Target, an ENTH domain-containing protein from Rotaria (possibly a single domain of it): MSVNKNRSSTVYLNQLITNIPLRQKIADQNDRDKFEWNQWQSATKAINNVEVSPKEKHVRNLILGTFRLEGSRLFWSMMIRINIESHPVIGWKFCYIIHRLLRDGHKNVGLN

Starting antibody Fv, heavy chain (HC) and light chain (LC): VH: QVQLTESGPGLVAPSQSLSITCTVSGFPESVLTLHWVRQPPGKGLEWLVVITLNGNNYYNSALKSRLSISKDNSKSQVFLKMNSLQTDDTAMYYCARLFPGSYWGQGTTLTVSS VL: DIELTQSPATLSVTPGDSVSLSCRASQSISELLHWYQQKSHESPRLLIKYTKSRESGIPSRFSGSGSGTDFTLSINSVETEDFGMYFCQQDYKRMVTFGGGTKLEIK

Computed backbone of the complex, before any changes:
């Protein structure tokens, strides 16, 4: 079950990567304006002081964001703004998300 | 769309206090990170203060003792106060959202003069 | 506090010239360096975020590069609307700083 979930996540990411060039061609400028808003919405909904696991849709969206910018610089900018040191629940969710980014995100995430 | 409007007193005597308001529309309900930045005539931009998502505020170290920031979420307003004004506090005062996006008000001019 | 030092203070050019503006940080700020343009009597306008990511509507003649402590804004073939002030800004930590600015003016 967990192995199948990991394989399914990898297949899903590969499918999204394959479709990124077409989406960029069609809506590149509007997508750049909305990209940061989209990432911020997922970050605040995934990393907050509510004692519920982050929803997978938000985690997945943050993972995809590392491929758009080829790294984690936006993620770190958002973490500064969220103030991840303020609450233990926020800290725990941050650790979970960074683990997922290192595992499933762009190869450059570990280099920042 | 995000819109920011500053309002302030315009002219203030030295040693008095400044109070300026930033009125904000179009923000997502979960984010009110807002900055104050000033610009003396003919000079560069000087960051003053930020109010963050959870109400933690961070101040320019040189001005910290004279600054305070607060907000009223029901009115979508952020308030900057600065005490002990001097003539070199004369500047254009901007409120800005630097993330997500980049949104600046038109600014409000403060002149400190007797 | 993290200081940003911009150079040169003034850059006089003819339209069509290509130029580079420098911003140096007092410590590493990773890639969290952003560039603004400000024309007379206007609010600052964001050009570049995260060292090299152009904002929507910014012409491709603007590009950014660098990392760590040394950053460059390049303008290929300066146009008359490009004259004005340019500021770098960092937000690596919770406090924000701006560089002192570079004035781009017509020769």
């Amino acid at each position: 079950m967990s192995v199948n979930k990991n394989r399914s996540s990898t297949v899903y990411l590969n499918q999204l990567i394959t479709n990124i060039p077409l989406r960029q061609k069609i809506a590149d400028q509007n997508d750049r304006d909305k990209f940061e808003w989209n990432q911020w919405q997922s970050a605040t909904k995934a990393i907050n002081n509510v004692e519920v696991s982050p929803k997978e849709k938000h985690v997945r969206n943050l993972i995809l964001g590392t491929f758009r910018l080829e790294g984690s610089r936006l993620f770190w900018s958002m973490m500064i703004r969220i103030n991840i040191e303020s609450h233990p629940v926020i800290g725990w969710k941050f650790c979970y998300i960074i683990h997922r980014l290192l595992r499933d995100g762009h190869k450059n995430v570990g280099l920042n | 769309q995000v819109q920011l409007t500053e309002s302030g007193p315009g002219l203030v005597a030295p040693s008095q206090s400044l109070s300026i308001t930033c009125t904000v529309s179009g923000f997502p309900e979960s984010v009110l990170t807002l900055h104050w930045v000033r610009q003396p005539p003919g000079k560069g931009l000087e960051w003053l203060v930020v109010i963050t998502l959870n109400g933690n505020n961070y101040y320019n170290s040189a001005l910290k003792s004279r600054l305070s920031i607060s907000k009223d979420n029901s009115k979508s307003q952020v308030f900057l106060k600065m005490n002990s004004l001097q003539t070199d506090d004369t500047a254009m005062y901007y409120c800005a959202r630097l993330f997500p996006g980049s949104y600046w008000g038109q600014g409000t001019t403060l002149t400190v003069s007797s | 506090d993290i200081e940003l030092t911009q150079s040169p203070a003034t850059l006089s050019v003819t339209p069509g010239d290509s130029v580079s503006l420098s911003c140096r940080a007092s410590q590493s700020i990773s890639e969290l360096l952003h560039w603004y343009q400000q024309k007379s009597h206007e609010s600052p306008r964001l050009l570049i975020k995260y060292t090299k990511s152009r904002e929507s509507g910014i012409p491709s003649r603007f590009s950014g590069s660098g990392s760590g402590t040394d950053f460059t804004l390049s303008i290929n073939s300066v146009e008359t609307e490009d004259f004005g002030m340019y500021f770098c800004q960092q937000d690596y930590k919770r406090m924000v700083t701006f560089g002192g600015g570079t004035k781009l003016e017509i020769k």

The site was mostly helical. One stretch of the target presented Glu36, Trp37, Trp40 and Thr44, and another ran from Arg73 through Ile80, Arg81 and Ile82 into a loop at Asn83. Binder residues are marked HC or LC, unmarked residues belong to the target, and numbering is sequential along each chain. All structures and outcomes were computed rather than measured, so they are at best plausible estimates.

The first candidate combined HC Phe99 to Ile in CDR-H3 with LC Tyr92 to His in CDR-L3. The phenylalanine had nestled among Glu36, Trp40, Leu74, Met78 and Arg81, while the tyrosine only grazed Ile80. In simulations, the variant was predicted to bind far less favorably than the starting design, which remained the running best. No reliable pose emerged. Losing a well-surrounded aromatic ring seemed the likelier cause, though the swaps were not separated.

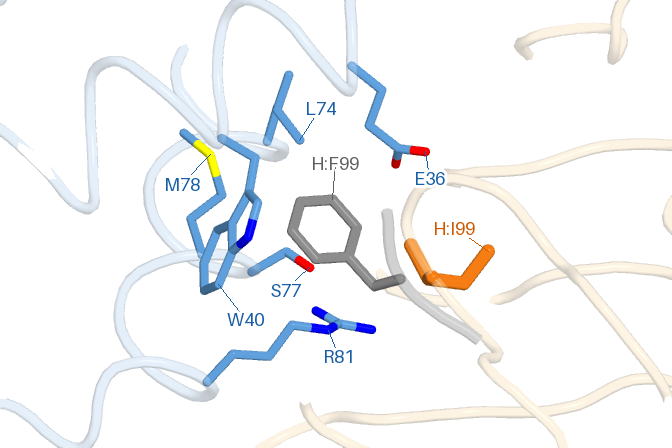
HC Phe99 to Ile overlaid on the earlier pose, with the old side chain gray, the new one orange, and target residues including Glu36, Trp40, Met78 and Arg81 blue. The close-ups each come from a single predicted structure, whose polar contacts are dashed; the text counts only contacts that most of the models share.

HC Ser30 to His changed a CDR-H1 residue that had no lasting contact with the target. Predicted affinity was similar to that of the running best, and the swap was not kept. The histidine just reached Gln41, apparently too marginal a contact to matter.

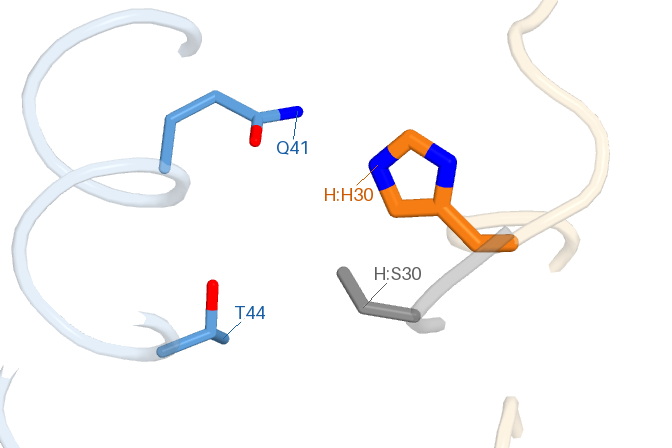
HC Ser30 to His, with Gln41 and Thr44.

Next, HC Val31 to Ile in CDR-H1 was paired with HC Phe99 to Tyr. The valine had no consistent partner, and the phenylalanine lay between Trp40 and the helix carrying Leu74 and Met78. The computed verdict was strongly detrimental. The binder could not be placed with confidence. Tyrosine keeps the ring but adds a hydroxyl, which may have lacked room or a hydrogen-bond partner, although the isoleucine could also have contributed.

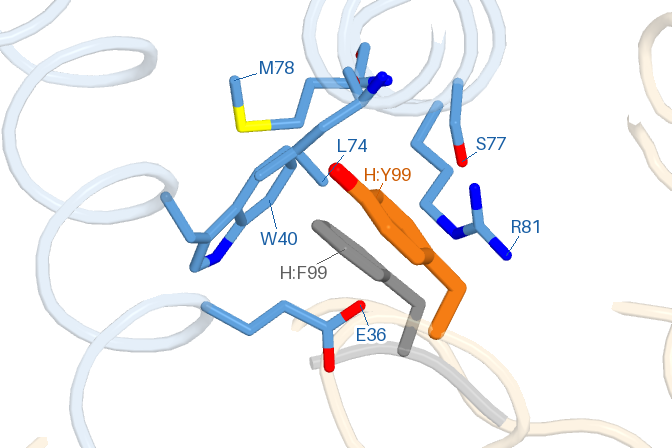
HC Phe99 to Tyr overlaid on the earlier pose, among Glu36, Trp40, Leu74, Met78 and Arg81.

HC Asn56 to Gly removed a CDR-H2 side chain at a position that brushed Asn83. Calculations indicated that the swap favored complex formation, and this candidate became the running best. The glycine still only brushed Asn83, but contacts changed elsewhere. HC Val31 gained a backbone hydrogen bond to Trp40 and leaned on Thr44, and HC Thr33 settled against Trp40. HC Arg97 left Trp37, and LC Lys52 no longer sat near the like charge of Arg73. Glycine's backbone freedom may have let the heavy-chain loops seat better.

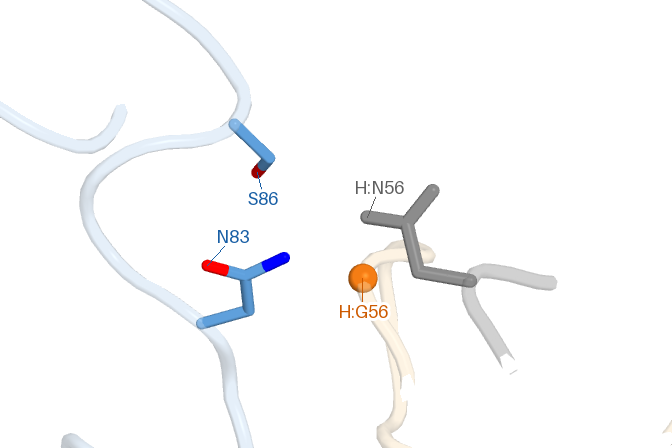
HC Asn56 to Gly, with Asn83 and Ser86.

On that background came HC Tyr103 to Gln in CDR-H3 and LC Glu31 to Asn in CDR-L1. The tyrosine had lightly touched Asp33, and the glutamate Leu69 and Arg73. With both swaps made, the binder was expected to grip the target far more loosely than the running best did. It had no dependable pose. Such faint contacts did not readily explain the loss, though removing a negative charge near Arg73 may have played a part.

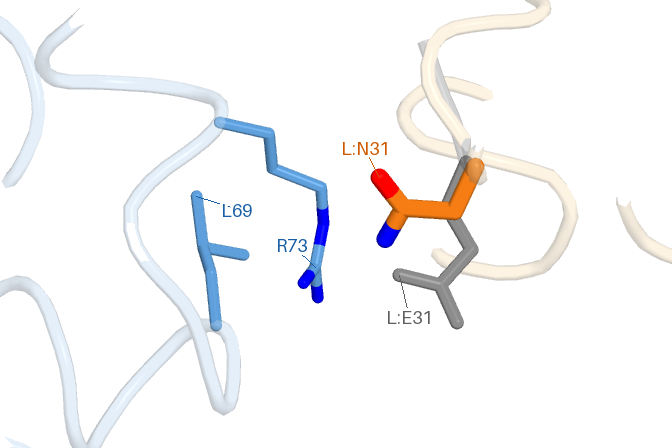
LC Glu31 to Asn overlaid on the earlier pose, with Leu69 and Arg73.

The next candidate carried HC Val31 to Lys, HC Leu34 to Val and HC Asn54 to Leu. The valine had rested on Trp40 and Thr44, the leucine had no stable target contact, and the asparagine, in CDR-H2, hydrogen-bonded to the backbone of Ile82. The simulated complex was much less favorable than that of the running best. No convincing arrangement was found. A leucine side chain cannot replace the bond to Ile82, which offered one explanation among three simultaneous changes.

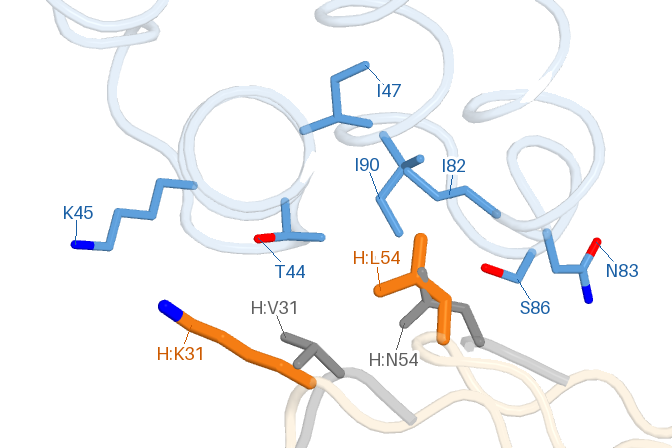
HC Asn54 to Leu and HC Val31 to Lys, with Thr44, Lys45, Ile82 and Ile90.

HC Thr52 to Gln in CDR-H2 was tried with LC Ser30 to Gly and LC Glu31 to Ser. The threonine had skimmed Ile80, Arg81 and Asn83; both LC residues had grazed Arg73, and the glutamate Leu69 too. Predicted affinity was far lower than for the running best. Without a trustworthy pose the cause stayed open, although the acid near Arg73 had again been removed.

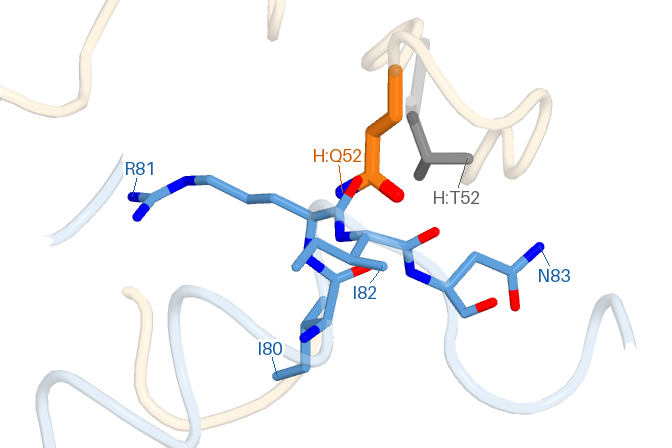
HC Thr52 to Gln overlaid on the earlier pose, beside Ile80 through Asn83.

Another candidate joined HC Asn54 to Met, HC Arg97 to Ile and LC Arg94 to Trp. The asparagine had bonded to the Ile82 backbone, and the HC arginine, in CDR-H3, just reached Trp40. The LC arginine, in CDR-L3, lay against Ile80 and formed a salt bridge with Glu85. The calculation judged the set severely detrimental. The binding mode was unresolved. Giving up both a hydrogen bond and a salt bridge for hydrophobic side chains was a plausible cause.

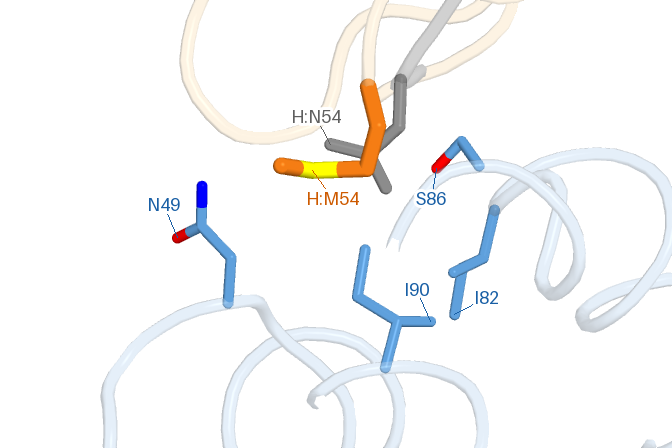
HC Asn54 to Met, with Asn49, Ile82, Ser86 and Ile90.

HC Thr52 to Glu, HC Tyr58 to Leu and LC Glu31 to Tyr followed. The threonine had made glancing contacts around Arg81, the CDR-H2 tyrosine had rested on Ile80, and the glutamate had skimmed Leu69 and Arg73. Calculations indicated that the combination disfavored complex formation. The pose shifted: the new LC tyrosine lay on Arg73 and HC Arg97 returned to Trp37, but HC Glu52 scarcely met Arg81 and HC Leu58 lost Ile80. CDR-H1 also gave up contacts with Trp40 and Thr44, and these losses probably outweighed the gains.

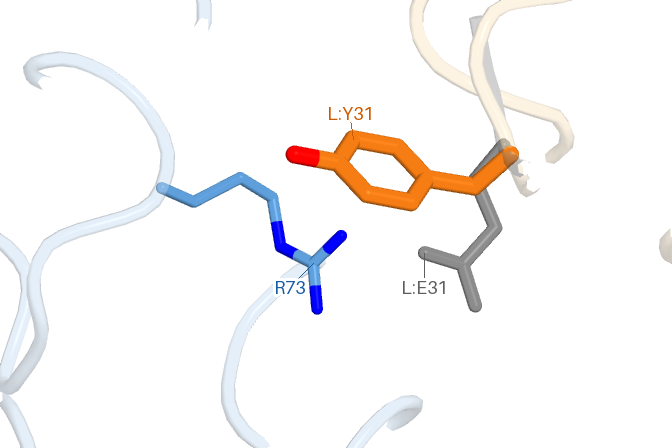
LC Glu31 to Tyr beside Arg73, with the old binder overlaid on the new pose.

HC Pro100 to Lys in CDR-H3 came with LC Tyr50 to Arg in CDR-L2. The proline had fitted against Glu36, Trp37 and Trp40, while the tyrosine hydrogen-bonded to Glu36 and contacted Leu69. The resulting binder was predicted to hold the target much more loosely than the running best did. No credible pose remained. Positive charges might seem suited to Glu36, but the shape of one or both rings apparently mattered more.

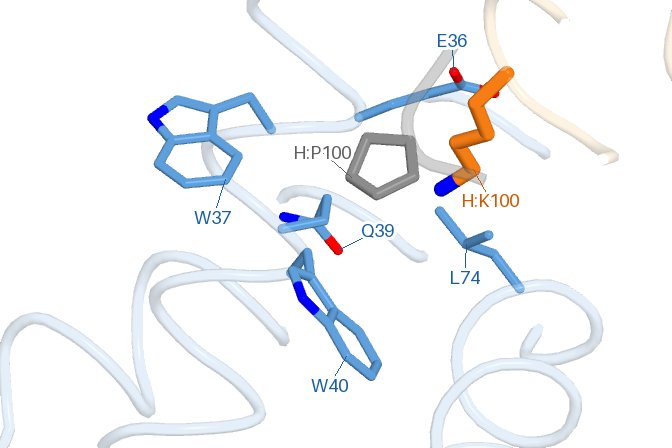
HC Pro100 to Lys overlaid on the earlier pose, with Glu36, Trp37 and Trp40.

HC Asn54 to Leu was then made alone, replacing the amide that bonded to the Ile82 backbone. In simulations, this variant was predicted to bind far less favorably than the running best. Its placement was uncertain. Because leucine is close to asparagine in size, the result pointed to a need for the polar group, even beside hydrophobic Ile82 and Ile90.

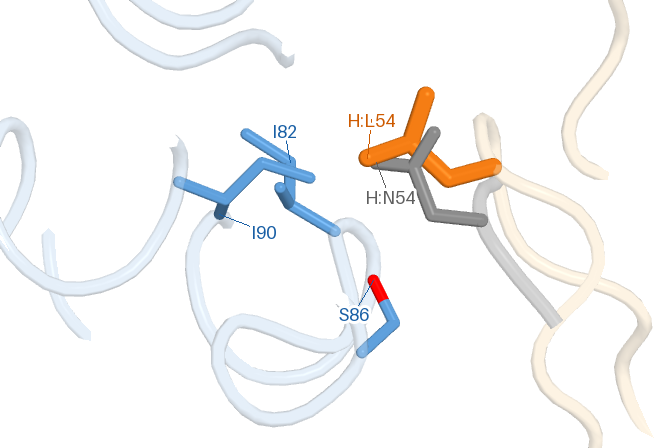
HC Asn54 to Leu, with Ile82, Ser86 and Ile90.

HC Thr52 to Gln was also made alone, where threonine had lightly touched Ile80, Arg81 and Asn83. Computed affinity came out lower than for the running best. The glutamine hydrogen-bonded to the backbones of Ile80 and Arg81 and lay along Arg81. However, HC Val31 lost Thr44, HC Thr33 lost Trp40, and HC Leu53 lost its backbone-to-backbone bond with Arg81. The longer side chain seemed to gain its bonds at its neighbors' expense.

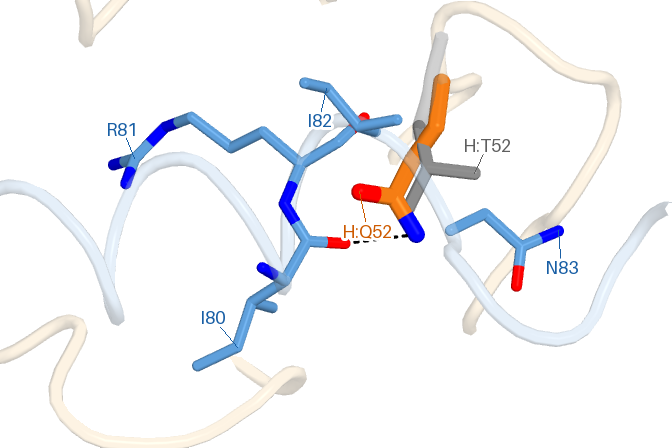
HC Thr52 to Gln, with Ile80, Arg81, Ile82 and Asn83.

Three adjacent CDR-H1 swaps came together: HC Val31 to Asn, HC Leu32 to Phe and HC Thr33 to Asn. The valine had contacted Trp40 and Thr44, the leucine had no regular partner, and the threonine had rested on Trp40. The modelled verdict was beneficial, and all three entered the running best. HC Asn31 kept the backbone hydrogen bond to Trp40, HC Phe32 pressed against Trp37 and Trp40, and HC Asn33 bonded to the Arg81 backbone. Elsewhere, LC Arg94 gained a hydrogen bond to Asn83, while HC Phe27 left Trp37 and the CDR-H2 backbone lost bonds to Arg81 and Asn83. Aromatic packing and the new polar contacts probably helped, but no single swap could be credited.

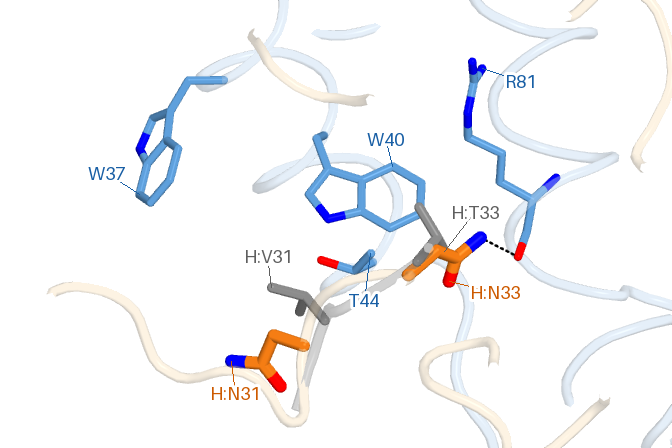
HC Val31 to Asn and HC Thr33 to Asn, with Trp37, Trp40, Thr44 and Arg81.

HC Pro100 to Tyr put an aromatic side chain where proline had met Glu36 and both tryptophans. Calculations indicated that it strongly disfavored complex formation. No well-defined pose was obtained. As with the earlier lysine, the replacement may have been too large, or the loop may have needed proline's constrained backbone.

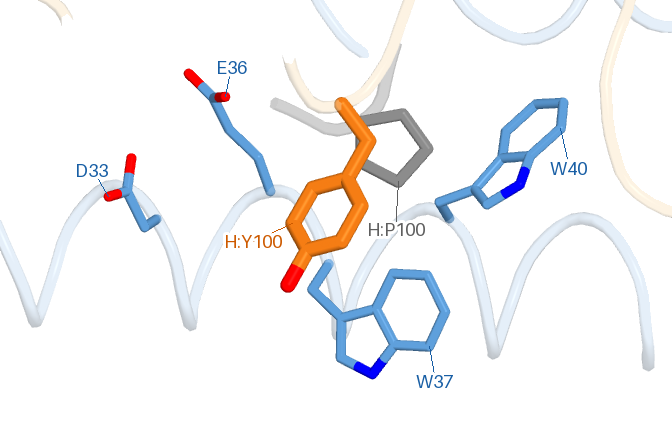
HC Pro100 to Tyr, with Asp33, Glu36, Trp37 and Trp40.

HC Gly101 to Phe changed the neighboring residue, whose backbone had hydrogen-bonded to Glu36. After this swap, the expected grip on the target was far looser than that of the running best. The complex could not be modelled reliably. A bulky ring probably blocked the close approach of the backbone or distorted the CDR-H3 turn.

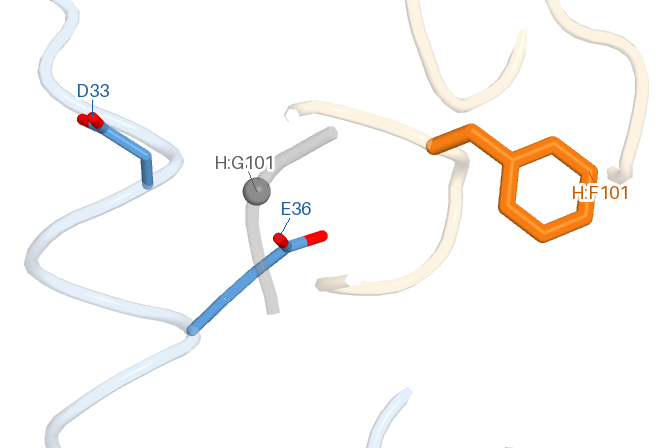
HC Gly101 to Phe overlaid on the earlier pose, with Asp33 and Glu36.

HC Thr52 to Gln returned, now alongside LC Arg94 to Pro. In the running best, the threonine just grazed Arg81, and the arginine lay on Ile80 and hydrogen-bonded to Asn83. In simulations, this variant was predicted to bind more favorably than the running best, and both swaps were carried forward. The glutamine bonded to the Ile80 backbone and rested against Arg81, while the proline retained contact with Ile80. LC Glu55 gained a salt bridge with Arg32, although HC Tyr58 lost a hydrogen bond to Asn83 and LC Lys49 lost its packing against Glu36. Since glutamine alone had been unfavorable earlier, the difference could have come from the proline, the remodelled CDR-H1, or both.

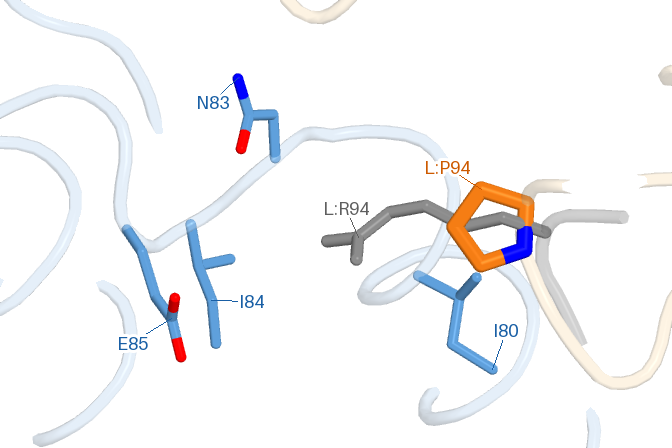
LC Arg94 to Pro, with Ile80, Asn83, Ile84 and Glu85.

HC Asn54 to Leu was combined with LC Lys93 to Thr in CDR-L3. The asparagine still bonded to the Ile82 backbone, and the lysine had brushed Ile80. Predicted affinity was lower than for the running best, so neither swap was kept. The leucine made only faint contact with Ile82 and Ile90, and the threonine brushed Ile80 as the lysine had. The missing hydrogen bond was again the likely cost.

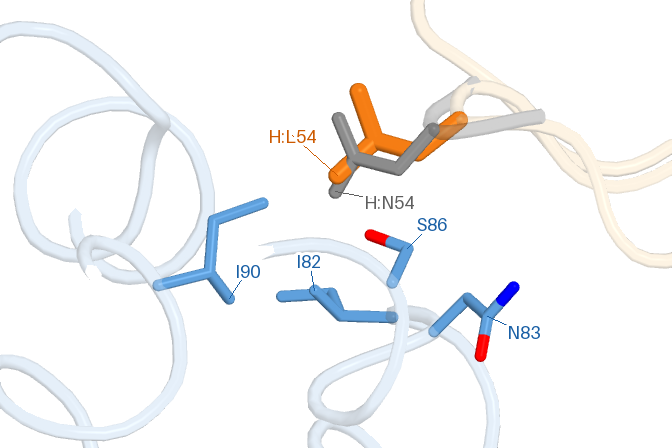
HC Asn54 to Leu, with Ile82, Asn83, Ser86 and Ile90.

The best design overall carried HC Val31 to Asn, HC Leu32 to Phe, HC Thr33 to Asn, HC Thr52 to Gln, HC Asn56 to Gly and LC Arg94 to Pro. It was predicted to bind far better than the start, with moderate confidence in the modelled interface.

Final sequence: VH: QVQLTESGPGLVAPSQSLSITCTVSGFPESNFNLHWVRQPPGKGLEWLVVIQLNGGNYYNSALKSRLSISKDNSKSQVFLKMNSLQTDDTAMYYCARLFPGSYWGQGTTLTVSS VL: DIELTQSPATLSVTPGDSVSLSCRASQSISELLHWYQQKSHESPRLLIKYTKSRESGIPSRFSGSGSGTDFTLSINSVETEDFGMYFCQQDYKPMVTFGGGTKLEIK

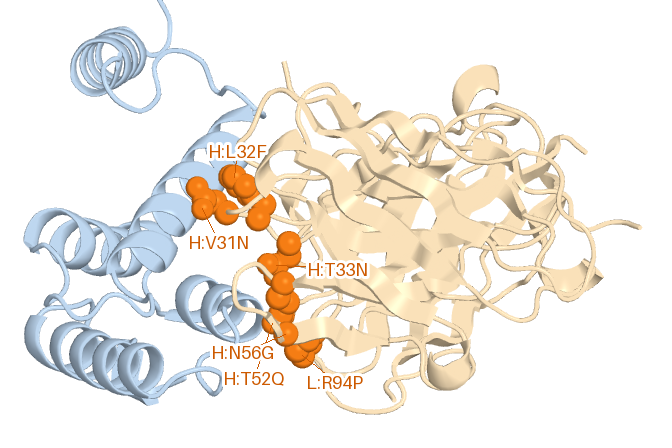
The whole final complex, with the target pale blue, the binder pale orange, and side chains that differ from the start as orange spheres.

The predictions favored an intact CDR-H3 core: HC Phe99 among Trp40, Leu74 and Met78, compact HC Pro100 against the tryptophans, and HC Gly101 offering its backbone to Glu36. Around it they favored aromatic HC Phe32 on Trp37 and Trp40, flexible HC Gly56, and amide side chains reaching the target's backbone, with HC Gln52 at Ile80, HC Asn33 at Arg81 and HC Asn54 at Ile82. Of those amides, HC Asn54 had the clearest support. The CDR-H1 swaps were favored only as a group, and HC Gln52 only on that background, together with LC Pro94 against Ile80.

On the light chain, the favored design matched the target's charges, pairing LC Glu31 with Arg73, LC Glu55 with Arg32, LC Asp91 with Arg81 and LC Lys49 with Glu36, which also took a hydrogen bond from LC Tyr50. None of these was tested alone. The predictions argued against reshaping or enlarging the CDR-H3 core, making HC Asn54 hydrophobic, adding local contacts at the cost of CDR-H1's hold on Trp40, and, more tentatively, removing the acid near Arg73.